The target was a RuvA-type domain-containing protein from a Gammaproteobacteria bacterium. RuvA proteins recognize Holliday junctions in DNA.

Target sequence: MISRLQGKLLSRDAACVEVETSGGVVYEVEVPITVLQGLPSPGGSVELRTLQVVTESSIALYGFSSAHERLLFQRLLTATGVGAKLALAMMSTYSVERLARP

Starting antibody Fv: VH: EVQLQESGPGLAKPSQTLSLTCSVTGSSVTSNVWNWIRKFPGNKLEYMGYIAVFEFIIYNPSLKSQISITRDTSKNHYYLQLNSVTTEDTATYYCARSDGGDFVMDVWGTGTTVTVSS VL: DIVLTQSPASLPVSLGQRATISCRASKSLDTGSEIYLHWYQQKPGQPPKPLIYLASNLASGVPARFSGSGSGTDFTLNIHPVEEEDAATYYCQHHDGLSTTFGGGTKLEIK

The predicted pose of the binder on its target:
């Protein structure tokens, strides 16, 4: 499982970013808007804590600035009717501290 | 089997607050995503907003100053409130369920028509 | 904000022919995983029902004569062959949990 990416930020488009690792592999990573706002301009160095989510129709990689954010995302996914996209929306709207309280 | 049913006043006057109820059976309003949509004369649809797990709420930005979505978990209802209505708010209002993975609205109520006129 | 533009607004089609409905987004809907574009059918006197979800997947109970395709900004709903029961209004929708919008609708009429 891909748990961390470190490399160069190649592009940032809406909530989807591309990270090129030192081996030349480029990963597409979906991130909360709050994480996106903290990323450098394209060309800058980035490290993301990642979670790979597999559905019947897709494989997606979600990225966070810390292990706490990744853990929160994982916990949100355990709630009935919360898929990765709703969890991502919650983390884009509320702070980690606010989501962790309830 | 999940069923949704809207209820509302049918008629409202300009400047009043419109209040609608969606009664839900077969699923808990504490899970999934609970949407409000309206259809104007002329058959245009407008997405209004949703309430989801943990009372997470998203509104259409164009309605944000007027709209409130709430729920009552003991009755298993969710609500739409639209303040300061005008004749342009005349529409058929739908409630609909989706899940938080794909957001497809797979179960809809039958709709309730609200006319706003003097 | 994302704007969805449907064309045509009205589509007369003969039975047995192909109907093609276009939906164009003002911004790319590609996310690296799924494309959150859905198609709904609404017949008179009924609420909308899903036809196609995530751009290309058939909703439950939908006949195989319906298909969805597209990526980026350009999406298509195809109906082939068109049957009498397909007379309805068709809407595309983008809904990713943060950004939500409907297309303007396409009324399919049987000639």
């Amino acid at each position: 499982m891909i748990s961390r990416l470190q490399g160069k930020l190649l592009s940032r488009d809406a909530a989807c970013v591309e990270v090129e690792t030192s081996g030349g592999v480029v990963y597409e990573v979906e991130v909360p808007i709050t994480v996106l706002q903290g990323l450098p301009s394209p060309g800058g160095s980035v490290e993301l804590r990642t979670l790979q989510v597999v559905t019947e129709s897709s494989i997606a990689l979600y990225g966070f600035s810390s292990a706490h954010e990744r853990l929160l995302f994982q916990r949100l996914l355990t709630a009935t009717g919360v898929g990765a996209k709703l969890a991502l929306a919650m983390m884009s709207t509320y702070s980690v501290e606010r989501l962790a309280r309830p | 089997e999940v069923q949704l049913q809207e209820s509302g006043p049918g008629l409202a006057k300009p400047s009043q607050t419109l209040s609608l109820t969606c009664s839900v059976t077969g699923s808990s309003v504490t899970s999934n995503v609970w949407n409000w949509i309206r259809k104007f004369p002329g058959n245009k649809l407008e997405y209004m907003g949703y309430i989801a797990v943990f009372e997470f709420i998203i509104y259409n930005p164009s309605l944000k100053s007027q709209i409130s979505i709430t729920r009552d978990t003991s009755k298993n209802h969710y609500y739409l409130q639209l303040n300061s209505v005008t004749t342009e708010d005349t529409a058929t209002y739908y409630c609909a369920r989706s899940d938080g993975g794909d957001f497809v609205m797979d179960v809809w109520g039958t709709g309730t028509t609200v006319t706003v006129s003097s | 904000d994302i704007v969805l533009t449907q064309s045509p607004a009205s589509l007369p089609v003969s039975l047995g022919q192909r109907a093609t409905i276009s939906c164009r987004a003002s911004k790319s809907l590609d996310t690296g995983s799924e494309i959150y574009l859905h198609w709904y059918q609404q017949k008179p006197g009924q609420p909308p029902k899903p036809l196609i979800y995530l751009a290309s997947n058939l909703a439950s109970g939908v006949p195989a004569r319906f298909s969805g395709s597209g990526s980026g900004t350009d999406f298509t709903l195809n109906i082939h062959p068109v049957e009498e029961e397909d007379a309805a209004t068709y809407y595309c929708q983008h809904h990713d949990g943060l950004s939500t919008t409907f297309g303007g609708g396409t009324k399919l009429e049987i000639k």

The site combined a loop at A79–G83, a helical face around K85–T93, and strands bearing E28 and E30. Binder residues are marked HC (heavy chain) or LC (light chain) and numbered sequentially along each chain; unmarked residues are the target's. All structures and outcomes here were computed, and none came from an assay.

## Round 1

HC E55D shortened a residue that grazed Y94, and HC G101F replaced a glycine that brushed G83 and K85. The pair was predicted to improve binding and became the working design. HC D55 remained peripheral, while HC F101 packed against G81, V82 and G83. Glycines leave a loop's backbone exposed, so a flat ring covering it was the likelier source of the gain.

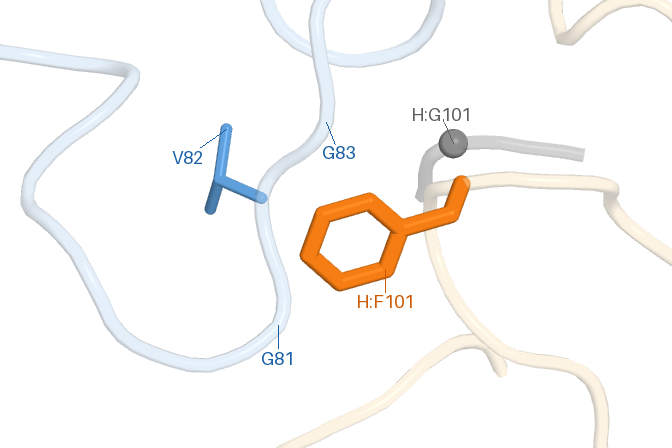
HC G101F beside G81, V82 and G83, with the old side chain gray, the new one orange and target residues blue. Here and below, any dashes link polar atoms that lie close in one sampled model; only those that persist from model to model count as bonds in the text.

## Round 2

HC G100Y replaced a glycine that made backbone hydrogen bonds with G81 and G83, and LC L98A trimmed a leucine resting on A89. Together they were predicted to impair binding. HC Y100 packed on the loop, but those bonds disappeared, HC F101 lost G81 and V82, and LC A98 hardly reached A89. The tyrosine may have crowded out its neighbor.

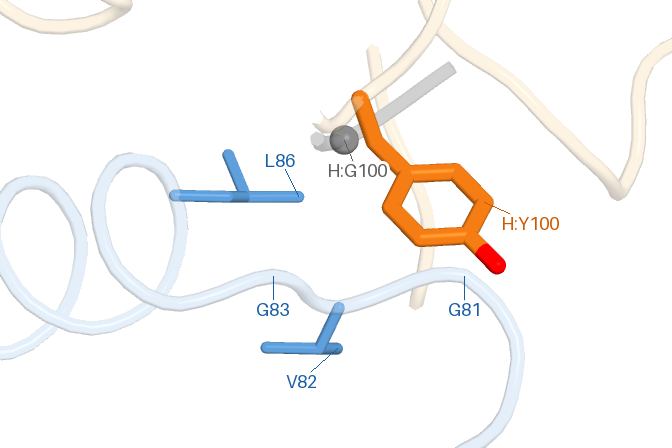
HC G100Y with G81, V82, G83 and L86.

## Round 3

HC F101N removed the ring covering G81–G83, and LC T31Y replaced a threonine hydrogen-bonded to E30. The prediction was for impaired binding. HC N101 only grazed G83, and LC Y31 traded E30 for packing on C16. Either lost contact could have been responsible.

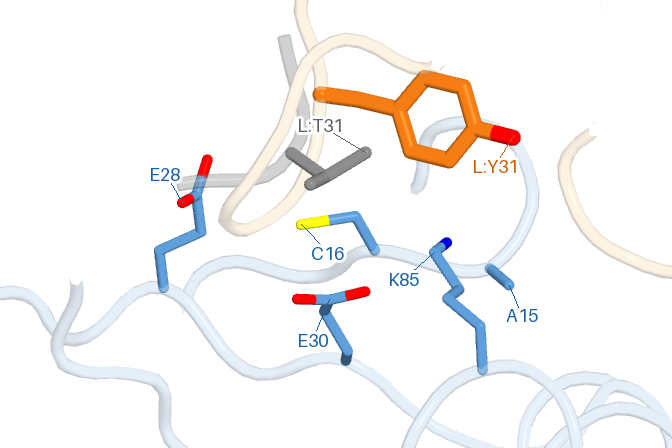
LC T31Y with A15, C16, E28, E30 and K85.

## Round 4

HC Y50K and LC Y36D put charges in place of tyrosines that packed on L86 and K85, respectively. Binding was predicted to be impaired. LC D36 formed a salt bridge with K85, but HC K50 found no stable partner and LC T31 lost E30. An exposed ion pair probably could not repay the lost aromatic packing.

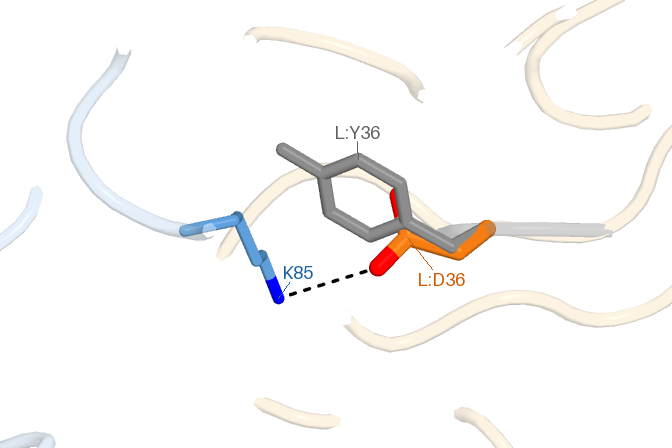
LC Y36D beside K85.

## Round 5

HC V33L and HC I57T altered light contacts with L86 and Y94, HC F101K replaced the ring on the loop, and LC I35S changed a residue with no stable target contact. The set was predicted to impair binding severely. HC K101 barely reached G83, and both LC T31 and LC S33 lost their hydrogen bonds to E30. Weakening the loop and strand contacts together may explain the size of the drop.

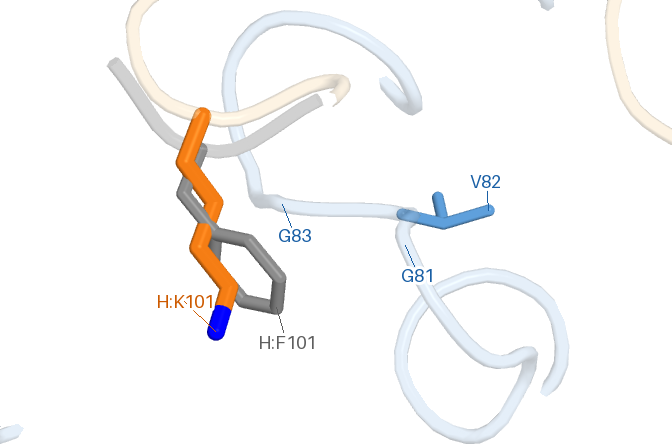
HC F101K with G81, V82 and G83.

## Round 6

This round combined HC D55Y, near Y94; LC S33T, at a hydrogen bond to E30; LC Y36R, against K85; and LC G97A, near A89. The combination was predicted to impair binding. HC Y55 gained a backbone hydrogen bond to Y94 and LC A97 packed on K85, but light-chain hydrogen bonds to E30 and S57 vanished. LC R36 also set a positive charge beside K85, which was probably repulsive.

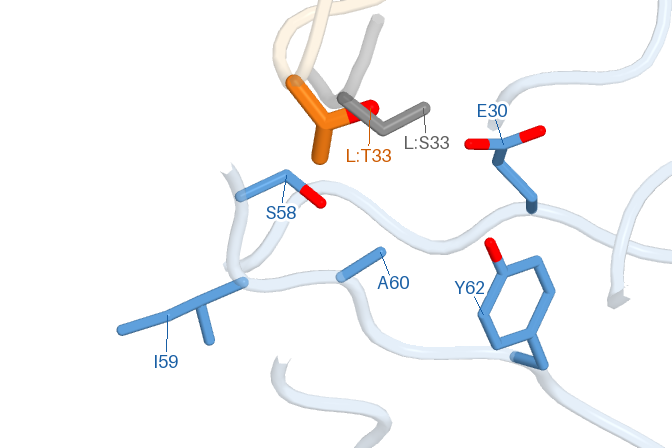
LC S33T with E30, S58, I59, A60 and Y62.

## Round 7

HC F101K again replaced the ring over G81–G83, now with LC E34R at a glutamate hydrogen-bonded to S57. Modelling predicted impaired binding. HC K101 packed only on G83, and LC R34 made no lasting contact. A flexible lysine seemed a poor cover for the loop, though the lost S57 bond may also have mattered.

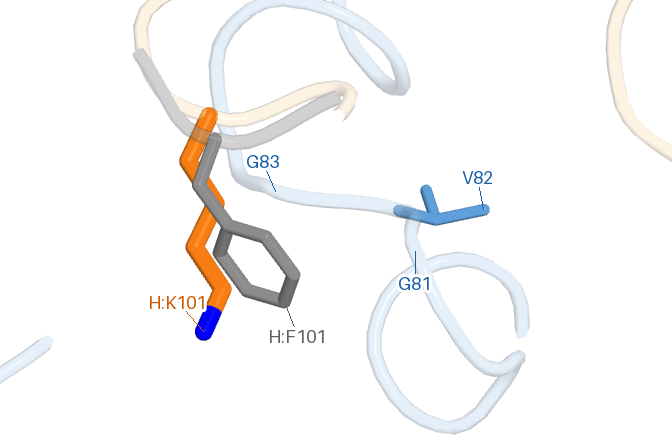
HC F101K against the loop of G81, V82 and G83.

## Round 8

The mutations were HC Y50W, on L86; HC F101I, on the loop; HC F103Y, on K85 and L86; and LC Y36L, on K85. They were predicted to impair binding sharply. The antibody could not be placed reliably, so no contacts explained the result. Reshaping several central aromatics at once may have spoiled the fit.

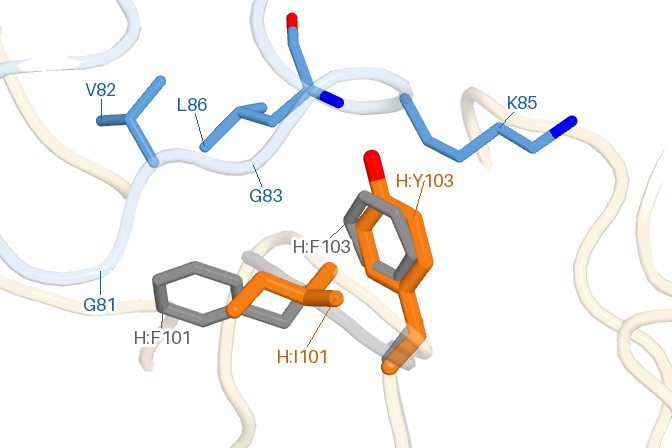
HC F103Y and HC F101I with G81, V82, G83, K85 and L86.

## Round 9

HC F56M replaced a ring lying on L86, A89, M90, T93 and Y94, and LC D30S changed a residue without stable target contact. This pair was predicted to improve binding and joined the working design. HC M56 kept all that packing except L86. HC V53 and HC F54 gained V82 and L76, and the HC I57 backbone bonded to Y94, although LC T31 lost E30. Flexible methionine may have let CDR-H2 settle against the helix, but the serine's share was unknown.

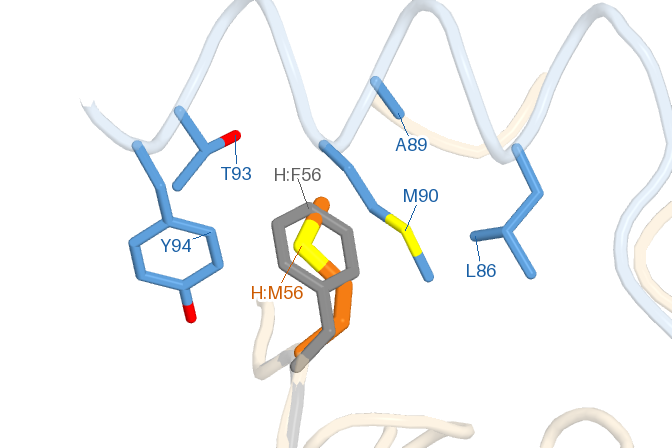
HC F56M with L86, A89, M90, T93 and Y94.

## Round 10

HC N32L changed a residue skimming T80 and G81, and LC G32N one skimming C16, E28 and E30. LC E34T replaced the hydrogen-bond partner of S57 and S58, while LC G97F added bulk near A89. A large impairment of binding was predicted. LC N32 bonded to E28 and E30, and LC F97 packed on A15, K85, L88 and A89. However, LC T34 lost the serine bonds, LC S33 lost a backbone bond to E30, and HC L32 had no stable contact. These losses did not clearly account for so large a drop.

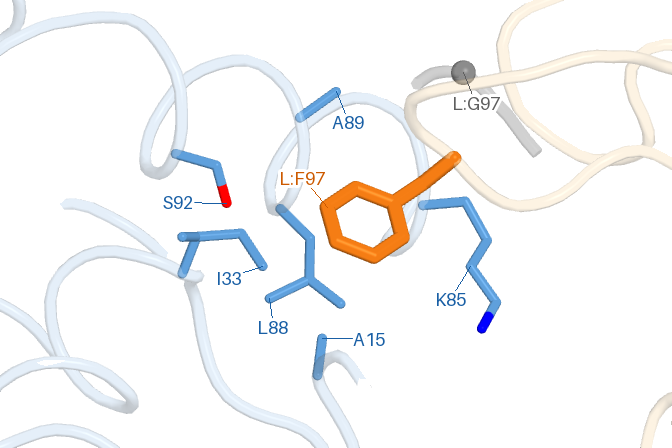
LC G97F with A15, I33, K85, L88, A89 and S92.

## Round 11

HC F54M replaced a ring on L76, A79 and M90. HC D99N and LC D96N neutralized aspartates grazing G81 and K85, and LC G32N was tried again near E28. The set was predicted to improve binding and became the working design. HC M54 kept L76 and M90, and LC L98 gained I33, though HC G100 lost its bond to G81. LC N32 packed on E28 and hydrogen-bonded with it, including to its backbone. That anchor plausibly helped, although round 10 showed that this asparagine did not guarantee a gain.

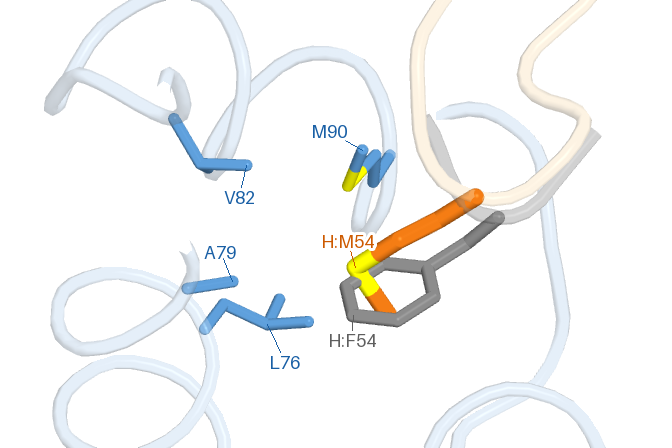
HC F54M with L76, A79, V82 and M90.

## Round 12

HC F103T shrank the residue packed on K85 and L86, and LC N32G removed the side chain bonded to E28. Binding was predicted to be greatly impaired, and no reliable pose emerged. Earlier working designs had tolerated glycine at LC 32, so losing HC F103 was the likelier cause.

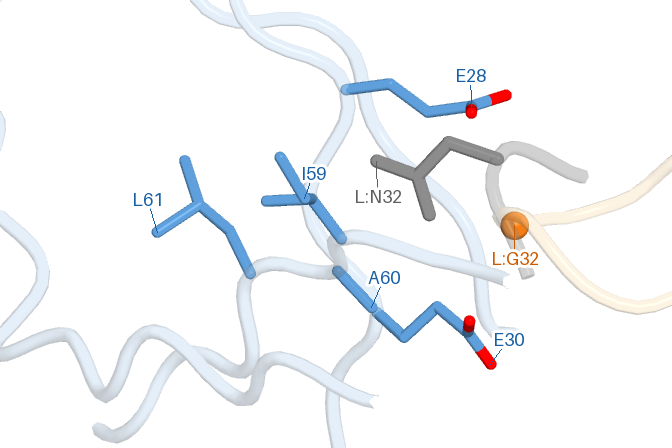
LC N32G with E28, E30, I59, A60 and L61.

## Round 13

LC N96Y enlarged a residue grazing K85, and LC L98V shortened one packed on I33, A89 and S92. The two were predicted to impair binding. LC Y96 reached A15, but LC V98 retained only A89. As with alanine in round 2, a shorter side chain appeared unable to fill leucine's space.

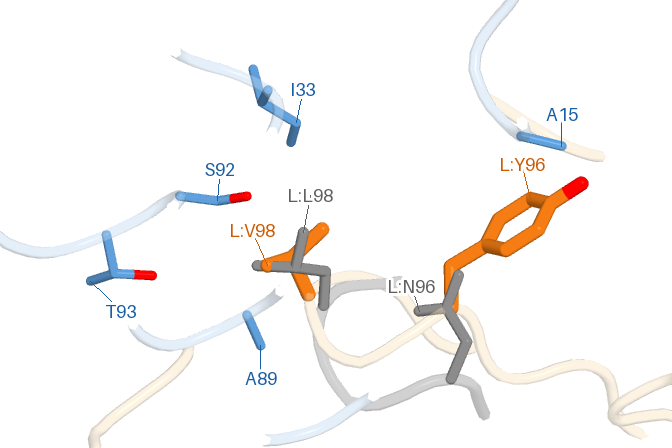
LC L98V and LC N96Y with A15, I33, A89, S92 and T93.

## Round 14

HC M54F restored the original ring where methionine touched L76 and M90, while HC F101K replaced the ring on the loop. Impaired binding was predicted. HC F54 packed on A79 and M90 but missed L76, and HC K101 touched G81 and G83 but missed V82. Thinner hydrophobic packing at either position may have been the cost.

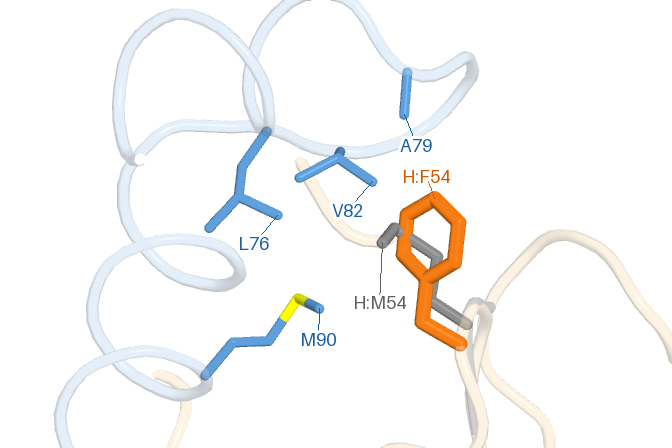
HC M54F with L76, A79, V82 and M90.

## Round 15

HC V53N made a residue near T80–V82, L86 and M90 polar, and HC F103I replaced the ring on K85 and L86. The pair was predicted to impair binding heavily, leaving no dependable pose. Every variant replacing HC F103 had ended this way, suggesting a need for phenylalanine, although it was never mutated alone.

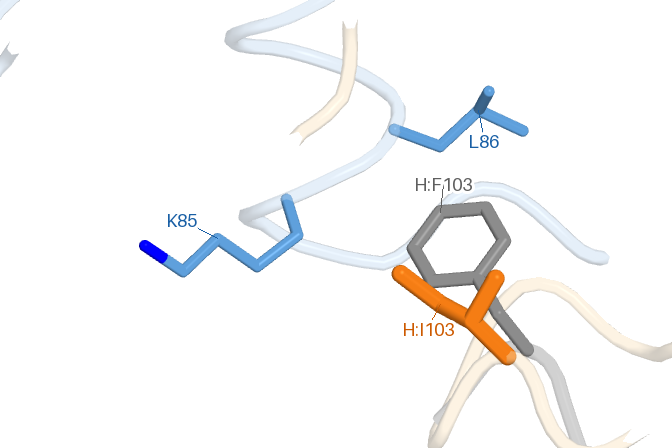
HC F103I, laid onto the working design's pose, with K85 and L86.

## Final design and target preferences

The round 11 design was best overall, with a confidently modelled interface and predicted binding far better than the start. It carried HC F54M, E55D, F56M, D99N and G101F, plus LC D30S, G32N and D96N.

Final sequences: VH: EVQLQESGPGLAKPSQTLSLTCSVTGSSVTSNVWNWIRKFPGNKLEYMGYIAVMDMIIYNPSLKSQISITRDTSKNHYYLQLNSVTTEDTATYYCARSNGFDFVMDVWGTGTTVTVSS VL: DIVLTQSPASLPVSLGQRATISCRASKSLSTNSEIYLHWYQQKPGQPPKPLIYLASNLASGVPARFSGSGSGTDFTLNIHPVEEEDAATYYCQHHNGLSTTFGGGTKLEIK

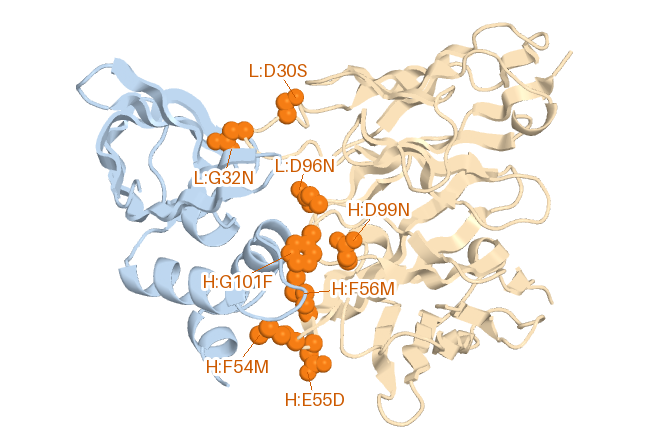
The final complex, with the target pale blue, the binder pale orange and side chains that differ from the start as orange spheres.

Because mutations always came in groups, preferences at single positions were inferences. The predictions favored a hydrophobic center: phenylalanine at HC 103 on K85 and L86, and phenylalanine at HC 101 over G81–G83, beside a glycine at HC 100 bonding to the loop's backbone. Around it they favored methionines at HC 54 and HC 56 against M90 and its neighbors, leucine at LC 98, and the retained tyrosines at HC 50 and LC 36. The strand side suited hydrogen-bonding residues, with LC N32 at E28, LC S33 at E30 and LC E34 at S57.

The predictions disfavored replacing either CDR-H3 phenylalanine, adding bulk at HC 100, shortening LC L98, placing either charge at LC 36, and giving up the light chain's hydrogen bonds for packing elsewhere.